# Reading a Nanobody Interface, Change by Change

A lone phenylalanine, set in a strand, gives this binding site its most distinctive feature: a flat, greasy ring among neighbors that include several charged and polar residues. It belongs to the molybdopterin synthase sulfur carrier subunit from Acidobacteriota, a small protein that delivers sulfur for building the molybdenum cofactor. The binder was a nanobody, a single antibody domain that reaches its target mainly through three loops, CDR1, CDR2 and CDR3.

The structures came from a prediction model, and so did the judgments of binding; nothing here was measured in a laboratory.

Target sequence: MALVFHIPSPLRVFAEGKAEVILEVPAATMGEALAALWTRHPGLRDRIVTEQGEVRQYVNIFVGDGNIRDLAGLATPVLDGCEIMIVPSVAGGKN

Starting nanobody sequence: QVQLVESGGGSVQAGGSLRLSCVASGDISDIYIVGWFRQAPGKEREGVAALNIRRGSTYYADSVKGRFTVSLDNAKNTVYLQMNSLKPEDTALYYCAATDLGPSSALNEALYAYWGQGTQVTVSA

The two are predicted to dock like this:
């Protein structure tokens, strides 16, 4: 099972400078997928979720075209080969 | 900071052609995809075409495939949208946008951080 994480420029310092992180791990949900991401790149966790494990208010996470806030949040199913986008909402320019 | 300036909009009869330009300036070294979006009166903004400037991949909405072509002039930091066989339904405000993310789903506007102010395209019947 392969997961593709797209890392925005400000966070790449925490992912060895990579714009894409490809993990071959089993994950059924976004929460499991993100847990695998932190195992590989621990510095990303604090930038994306709170100490309580909730996605930060200023961060959006997309699976394909869908924002997980409009789906099941961290319980959102993930599939083999899916693309996961980490999008800081402040950098999105809508505020 | 990245600035995007669109040009090339105008009025044209159905069946005609226009070429839009998007000139990028500022700190553009991290940009991965440049996309074109459009908003017709009373409608939501929609993705039209995009170019991954690092990989050369192109993406088109089904409604414009075969009629629109996106391309890059790297020396001028300019992305073009060639619009052929224009229809009244193509009438809209066209925006250039850029993102530092490189997903295959390049027509989702929520992934784009930098936006131009838009250029109007009007197609008469």
């Amino acid at each position: 099972m392969a997961l593709v994480f797209h890392i925005p420029s400000p966070l790449r310092v925490f992912a060895e400078g990579k714009a894409e992180v490809i993990l071959e791990v089993p994950a059924a949900t976004m929460g499991e997928a993100l847990a695998a991401l932190w195992t590989r790149h621990p510095g990303l966790r604090d930038r994306i979720v709170t100490e309580q494990g909730e996605v930060r208010q200023y961060v959006n996470i997309f699976v394909g075209d869908g924002n997980i806030r409009d789906l099941a949040g961290l319980a959102t199913p993930v599939l083999d080969g899916c693309e996961i986008m980490i999008v800081p909402s402040v950098a999105g320019g809508k505020n | 900071q990245v600035q995007l300036v669109e040009s090339g909009g105008g009025s044209v009869q159905a069946g005609g052609s226009l070429r839009l330009s998007c000139v990028a300036s500022g700190d553009i070294s991290d940009i991965y995809i440049v996309g074109w979006f459009r908003q017709a009166p009373g409608k939501e903004r929609e993705g039209v075409a995009a170019l991954n400037i690092r990989r050369g991949s192109t993406y088109y909405a089904d409604s414009v495939k075969g009629r629109f072509t996106v391309s890059l002039d790297n020396a001028k930091n300019t992305v073009y949208l060639q619009m052929n066989s224009l229809k009244p339904e193509d009438t809209a405000l066209y925006y250039c946008a850029a993102t530092d993310l490189g997903p295959s789903s390049a027509l989702n506007e929520a992934l784009y951080a930098y936006w131009g102010q838009g250029t109007q395209v009007t197609v008469s019947a």

Residues are numbered sequentially along each chain. The distinctive phenylalanine is F62 of the target. Near it in the site lay M85, another nonpolar residue, along with the acidic residues D65 and E83. Elsewhere the site offered H6, P8, S9, R12 and a third acid, E20.

In the starting model, the nanobody's CDR1 residue D30 rested against target S9, and its CDR2 residue R55 formed a salt bridge with target E20. The other main contacts came from CDR3. D100 hydrogen-bonded with S9 and, through its own backbone, with R12. L101 and P103 both lay against H6, with L101 also touching P8 and P103 touching M85. S104 hydrogen-bonded with E83, while S105 and N108 did so at D65. A110 and L111 met F62, and L111 reached M85 too.

Each round altered the incumbent, meaning the best-ranked design up to that point. A change was carried forward only if the new design ranked higher in predicted binding.

## 1. Y32->M and S105->Y

This round made two changes to the nanobody. In CDR1, Y32 had only slight contact with target A19, and it became methionine. In CDR3, S105 had hydrogen-bonded with target D65, and it became tyrosine.

The pair scored above the starting design in the prediction and became the incumbent. M32 made light contact with R12 and A19, while Y105 merely brushed D65, without the serine's hydrogen bond. These contacts do not explain the gain, and because the changes came together, neither can be given the credit.

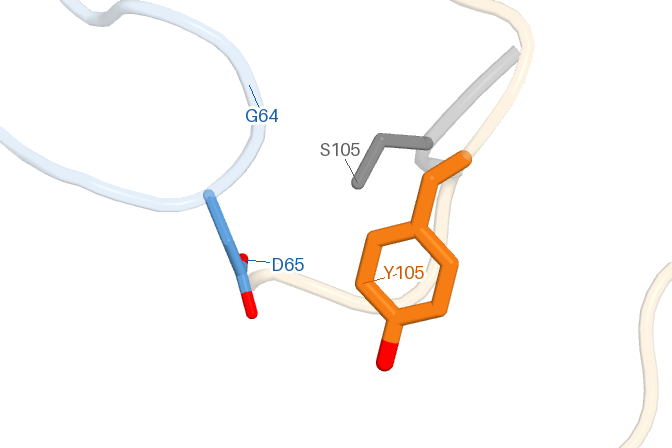
S105->Y near target residues G64 and D65, with the old side chain in gray, the new one in orange and the target's residues in blue. Here and below, any dashes link polar atoms that lie close in one sampled model; the text goes by what most predictions agree on, which may be fewer bonds.

## 2. L101->Y and L111->V

Both changes fell on CDR3 leucines. In the incumbent, L101 lay against target H6, P8 and M85, and L111 against F62 and M85. The first became tyrosine, which is larger and carries a polar hydroxyl; the second became valine, which is nonpolar but smaller.

The double variant ranked far lower than the incumbent, which stayed in place. The model could not settle on a confident placement for either new residue. The likely reason is that the altered size and polarity suited these nonpolar contacts poorly, but the pair does not show which change did the harm.

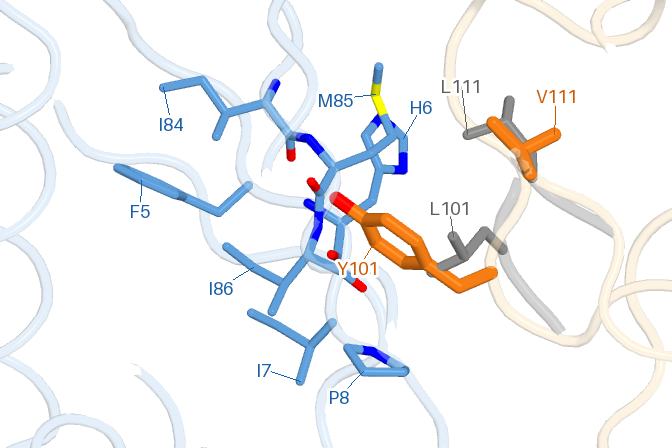
L101->Y and L111->V, laid onto the earlier design's pose, near target residues H6, P8 and M85.

## 3. P103->I

P103, in CDR3, touched target H6 and M85. Isoleucine kept the position nonpolar while changing its size and shape.

In the prediction, the variant came out behind the incumbent and was not carried forward. I103 still met both H6 and M85, so the direct contacts survived. Nearby, however, S104 lost its backbone hydrogen bond to E83, and L111 lost its contact with M85. Those neighboring losses probably account for the lower rank.

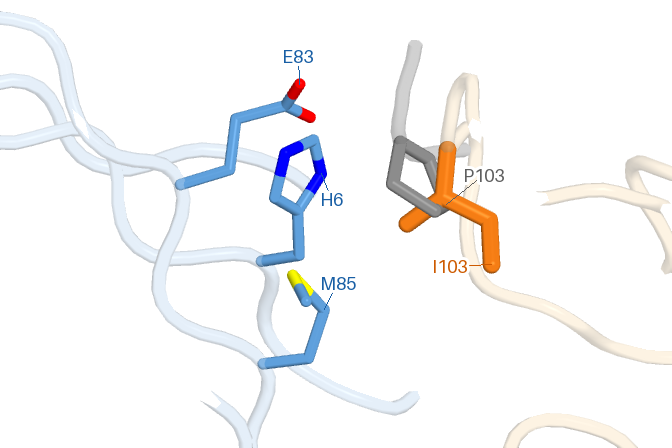
P103->I near target residues H6, E83 and M85.

## 4. S104->R

S104 held target E83 in two ways, with one hydrogen bond from its backbone and another from its side chain. Arginine replaced the small, neutral serine with a long, positively charged side chain, facing a negatively charged partner.

The predicted score was about level with the incumbent's, so serine stayed. R104 kept the backbone hydrogen bond, formed a salt bridge with E83, and used its side chain to hydrogen-bond to the backbone of G81. Opposite charges suit each other, but the change probably exchanged one favorable polar link to E83 for another, with little net effect.

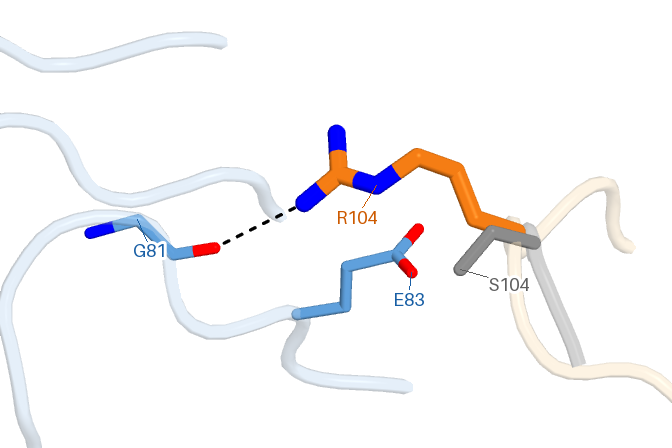
S104->R near target residues G81 and E83.

## 5. E109->K

E109 sat in CDR3 but had no steady contact with the target. Lysine reversed its charge from negative to positive.

The lysine variant ranked higher than the incumbent and took its place, so K109 joined M32 and Y105. Like the glutamate before it, K109 had no steady contact with the target. The contacts therefore give no explanation for the predicted gain.

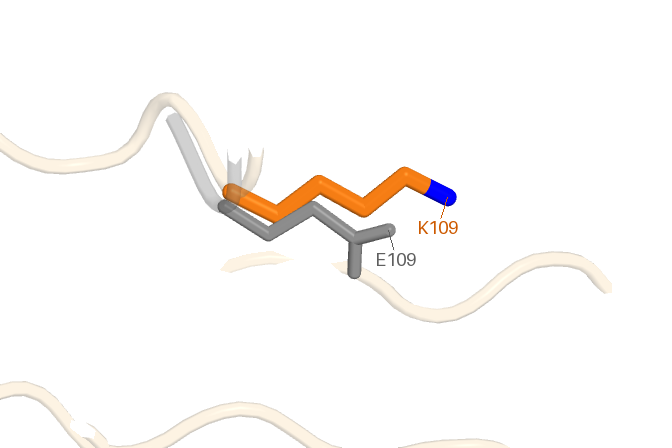
E109->K, with no target residue close enough to be drawn.

## 6. L101->V and N108->Y

L101 again lay against target H6, P8 and M85, and here it became valine, a shorter nonpolar residue. N108, whose side chain hydrogen-bonded to the backbone of D65, became the much larger tyrosine.

This variant scored far below the incumbent, which was kept. Neither V101 nor Y108 was placed with confidence. Lost nonpolar reach at 101 and added bulk at 108 are both plausible causes, and the round cannot separate them.

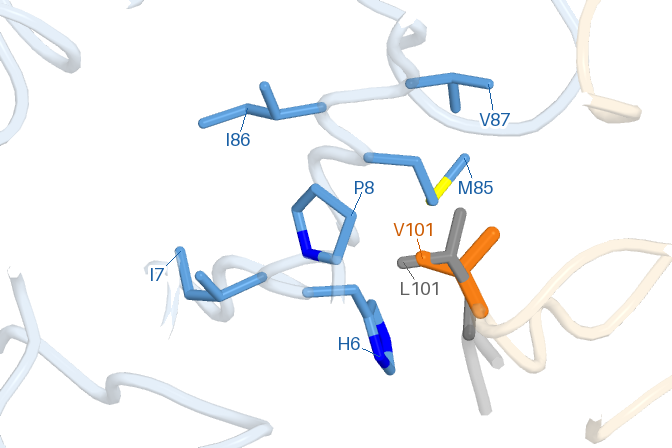
L101->V near target residues H6, P8 and M85.

## 7. D100->S and N108->L

D100 was among the best-connected residues of the nanobody. It rested against target P8 and S9, its side chain hydrogen-bonded with S9, including S9's backbone, and its own backbone hydrogen-bonded with R12. It became serine, which is smaller and uncharged. N108, still hydrogen-bonded to the backbone of D65, became leucine, whose side chain cannot form hydrogen bonds.

Predicted binding fell far behind the incumbent's, and neither change was carried forward. The model gave no reliable position for S100 or L108. Weakened polar contact is the likely theme, though the share owed to each change remains unknown.

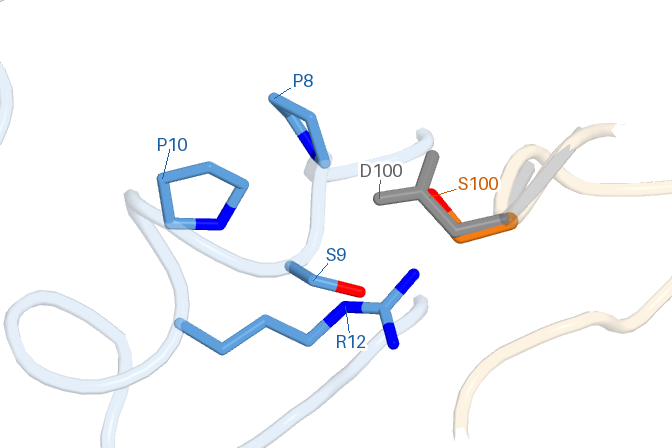
D100->S, laid onto the earlier design's pose, near target residues P8, S9 and R12.

## 8. L101->R

This time L101 was changed alone. Its nonpolar side chain, in contact with target H6, P8 and M85, gave way to arginine, which is longer and positively charged.

The result ranked far lower than the incumbent, and leucine was retained. R101 had no dependable placement in the model. A charged group probably fared badly where the leucine had made nonpolar contact with P8 and M85.

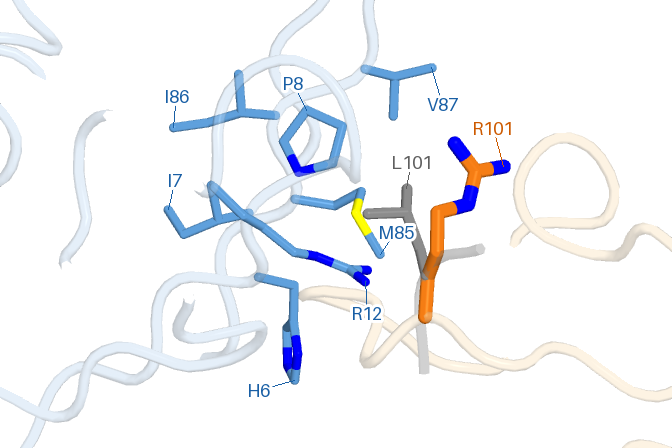
L101->R near target residues H6, P8 and M85.

## 9. L101->A and G102->K

Two neighbors in CDR3 changed together. L101, with the same three target contacts, became alanine, which is nonpolar but much smaller. G102, which only grazed target H6 and E20, became lysine, gaining a long, positively charged side chain.

In the prediction, this design came out far behind, so the incumbent was unchanged. The model was unsure where to put either A101 or K102. Alanine probably left much of leucine's nonpolar contact unfilled, but the lysine may have contributed as much or more to the drop.

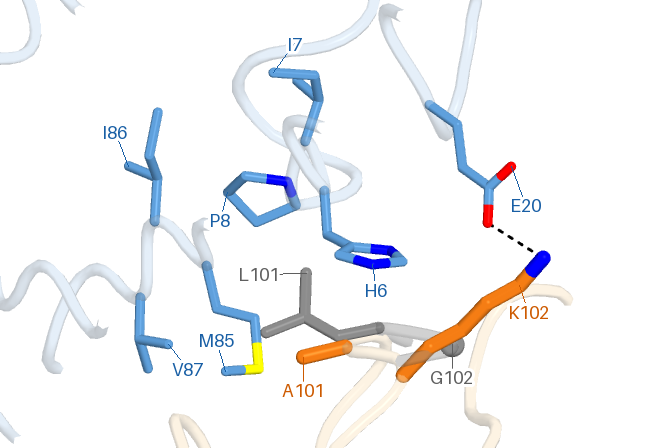
L101->A and G102->K near target residues H6, P8, E20 and M85.

## 10. P103->R

P103 still lay against target H6 and M85. Arginine put a long, charged side chain where a compact, nonpolar one had been.

The variant scored far below the incumbent and was set aside. R103 could not be positioned with confidence. Its charge was probably a poor match for the contact with M85, and its length may have made it harder to accommodate.

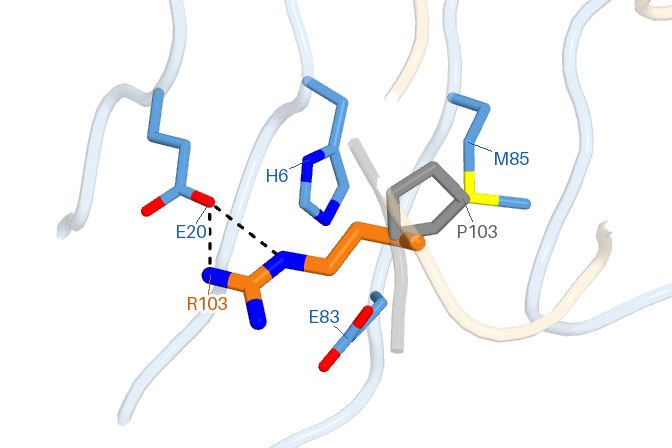
P103->R near target residues H6, E20, E83 and M85.

## 11. L111->F

L111 touched target F62 and M85. Phenylalanine kept the position nonpolar but made it larger and aromatic.

This change ranked higher than the incumbent and was carried forward, joining M32, Y105 and K109. F111 touched the same two residues, F62 and M85, while L101 elsewhere in the loop lost its contact with M85. The likely advantage was a broader nonpolar surface against F62 and M85.

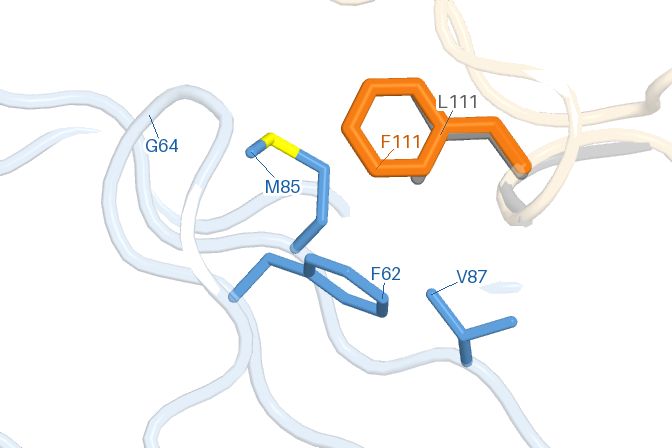
L111->F near target residues F62, G64, M85 and V87.

## 12. F111->Q

The new F111, in contact with target F62 and M85, was replaced by glutamine, which is polar and lacks an aromatic ring.

Predicted binding dropped far below the incumbent's, and F111 remained. Q111 had no trustworthy placement in the model. A polar side chain was probably a poor partner for two nonpolar residues.

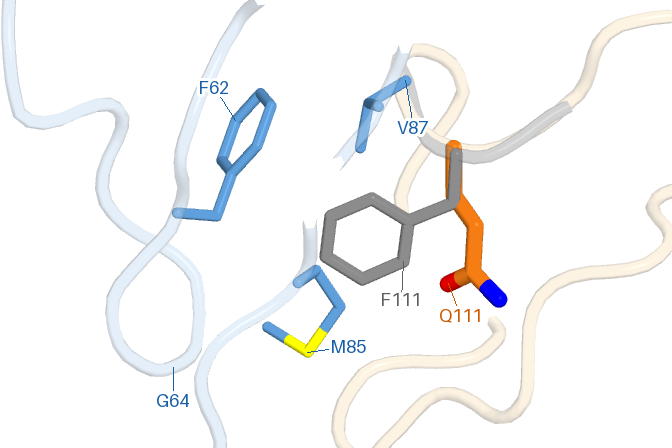
F111->Q, laid onto the earlier design's pose, near target residues F62 and M85.

## 13. L101->V

In the current incumbent, L101 lay against target H6 and P8. Valine was now introduced there with no accompanying change.

Even this modest trim came out far behind in the prediction, so leucine stayed. V101 still met P8 but no longer H6, while Y105 gained a contact with G64. The shorter side chain probably gave up contact that the gain at Y105 did not repay.

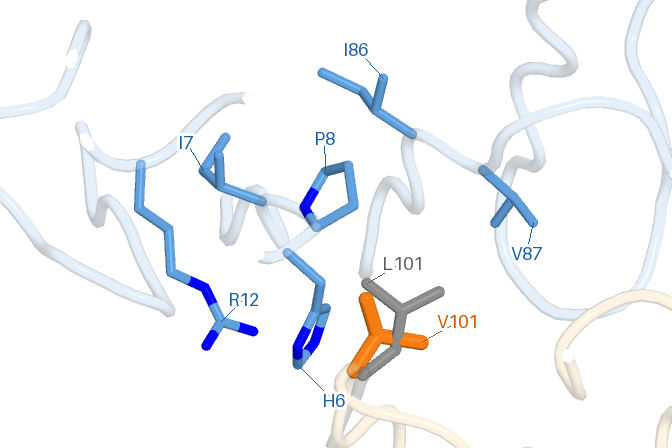
L101->V near target residues H6, I7 and P8.

## 14. G102->Y and F111->N

G102, in slight contact with target H6 and E20, became tyrosine, a large aromatic residue. F111, against F62 and M85, became asparagine, which is small and polar.

The pair ranked far lower than the incumbent, and neither change was kept. Both new residues lacked a confident position. The loss of nonpolar surface at 111 probably hurt, yet bulk at 102 could have done so as well, and the round does not tell them apart.

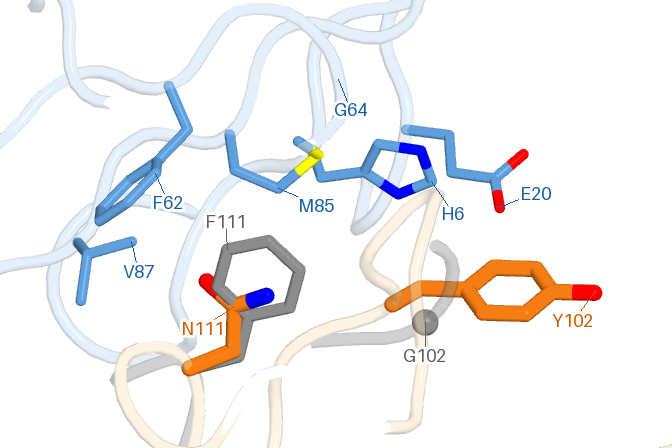
G102->Y and F111->N, laid onto the earlier design's pose, near target residues H6, E20, F62 and M85.

## 15. S104->T

S104 kept its two hydrogen bonds to target E83, one from the backbone and one from the side chain. Threonine retained the hydroxyl and added a methyl group.

The two designs were nearly tied in the prediction, and the incumbent stood. T104 preserved both hydrogen bonds. The shared hydroxyl probably explains why so little changed.

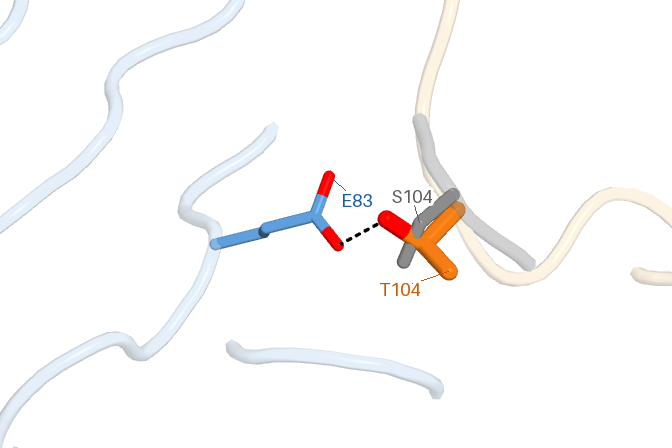
S104->T near target residue E83.

## 16. Y105->W

Y105 now rested against target D65. Tryptophan is also aromatic, but it is larger and has no hydroxyl.

The tryptophan variant scored far below the incumbent, so tyrosine was kept. W105 also rested against D65, which means the contacts do not explain the size of the fall. Its extra bulk is one possible cause.

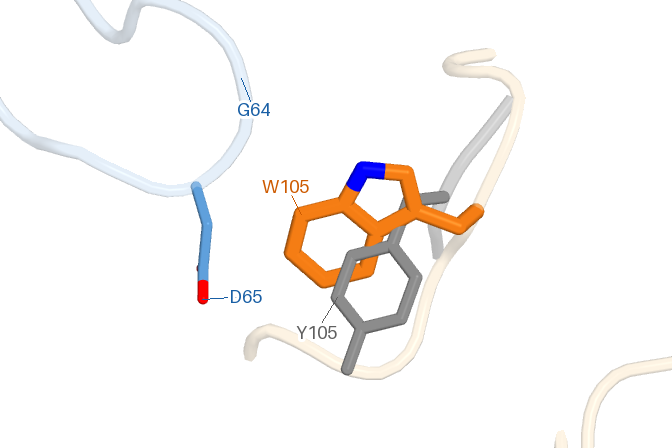
Y105->W near target residues G64 and D65.

## 17. G102->E

G102 still had only slight contact with target H6 and E20. Glutamate, changed here on its own, brought a longer side chain and a negative charge.

It ranked far lower than the incumbent and was not adopted. E102 grazed the same two residues, but losses appeared around it: R55 no longer formed its salt bridge with E20, P103 lost H6, and N108 lost its hydrogen bond to the backbone of D65. Glycine has no side chain, so the added bulk was probably disruptive, and a negative charge near E20 may have made matters worse.

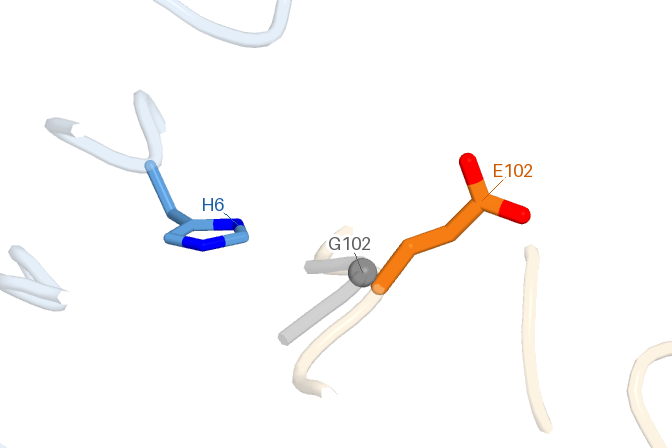
G102->E near target residue H6.

## 18. S104->H

S104 was again joined to target E83 by both backbone and side chain. Histidine supplied a larger, ring-bearing side chain in its place.

The histidine variant came out behind the incumbent, and serine was retained. H104 kept the backbone hydrogen bond and lay against E83, but the side-chain hydrogen bond was gone, as was P103's contact with H6. Losing that polar link to E83 probably contributed to the lower score.

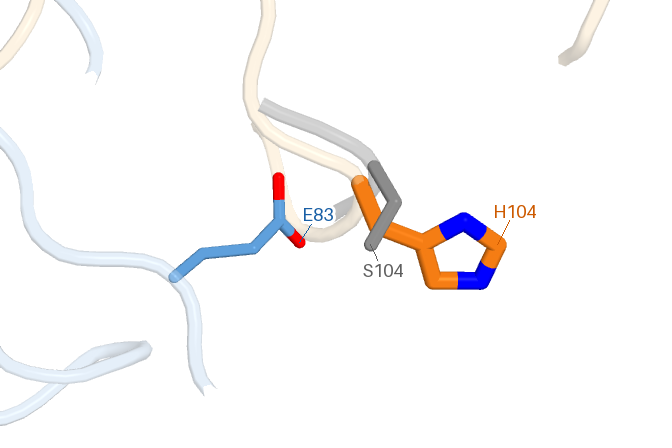
S104->H near target residue E83.

## 19. F111->Y

F111 touched target F62 and M85. Tyrosine preserved the aromatic ring and added one polar hydroxyl.

That single addition left the variant far below the incumbent in predicted binding, and phenylalanine stayed. Y111 still met F62 and M85, and its side chain gained a hydrogen bond to the backbone of G64. The extra bond evidently did not compensate in the prediction, perhaps because a polar group was unwelcome in this nonpolar setting.

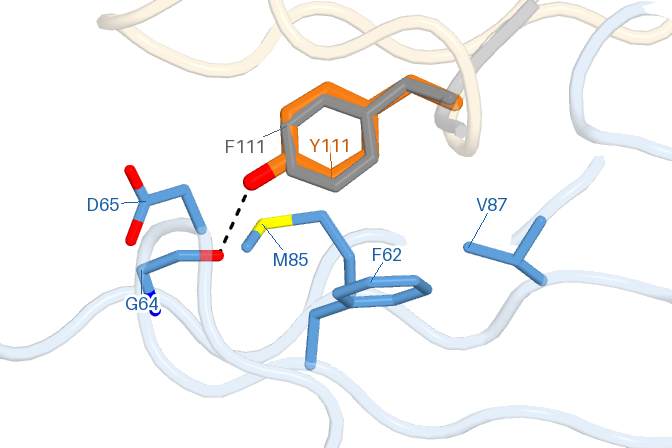
F111->Y near target residues F62, G64, D65 and M85.

## The Final Design

The best-ranked design overall was the incumbent that emerged from round 11. It differed from the start by four changes, Y32->M, S105->Y, E109->K and L111->F, and its predicted binding ranked far higher. The model was moderately confident in its interface.

Final nanobody sequence: QVQLVESGGGSVQAGGSLRLSCVASGDISDIMIVGWFRQAPGKEREGVAALNIRRGSTYYADSVKGRFTVSLDNAKNTVYLQMNSLKPEDTALYYCAATDLGPSYALNKAFYAYWGQGTQVTVSA

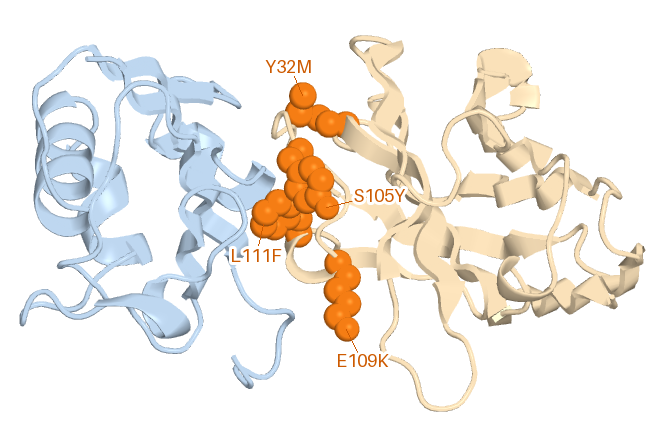
The whole final complex, with the target in pale blue, the binder in pale orange and the side chains that differ from the start as orange spheres.

## What This Target Wanted from a Binder

The predictions favored a CDR3 that set nonpolar side chains against the target's nonpolar residues and kept polar partners near its acids.

At binder position 111, facing F62 and M85, they favored a large, purely nonpolar aromatic residue. Phenylalanine ranked above leucine, while glutamine and even tyrosine fell far behind. At 101, beside H6 and P8, they favored leucine: valine and arginine each failed to match it when tried alone. At 103, against H6 and M85, proline outranked isoleucine and, by a wider margin, arginine.

Position 104 was more tolerant. Serine, threonine and arginine, all with a polar or charged side-chain link to E83, ranked about equally, whereas histidine lost that link and ranked lower. At 102, glycine was favored. Glutamate alone was strongly disfavored, and lysine and tyrosine appeared only in poorly ranked pairs.

Some lessons remain provisional. D100 and N108 made polar contacts with S9 and D65 that seem worth keeping, but they were never tested alone. Tyrosine at 105 arrived together with M32, so its own benefit is unproven, though tryptophan there ranked far lower. Lysine at 109 was favored for reasons the contacts do not reveal.

For a new binder to this site, the predictions therefore favor a well-fitted nonpolar core, a polar link to E83 and a bare glycine at 102. They advise against placing charge at 101 or 103, or polar groups at 111, and against assuming that one more hydrogen bond must improve the whole.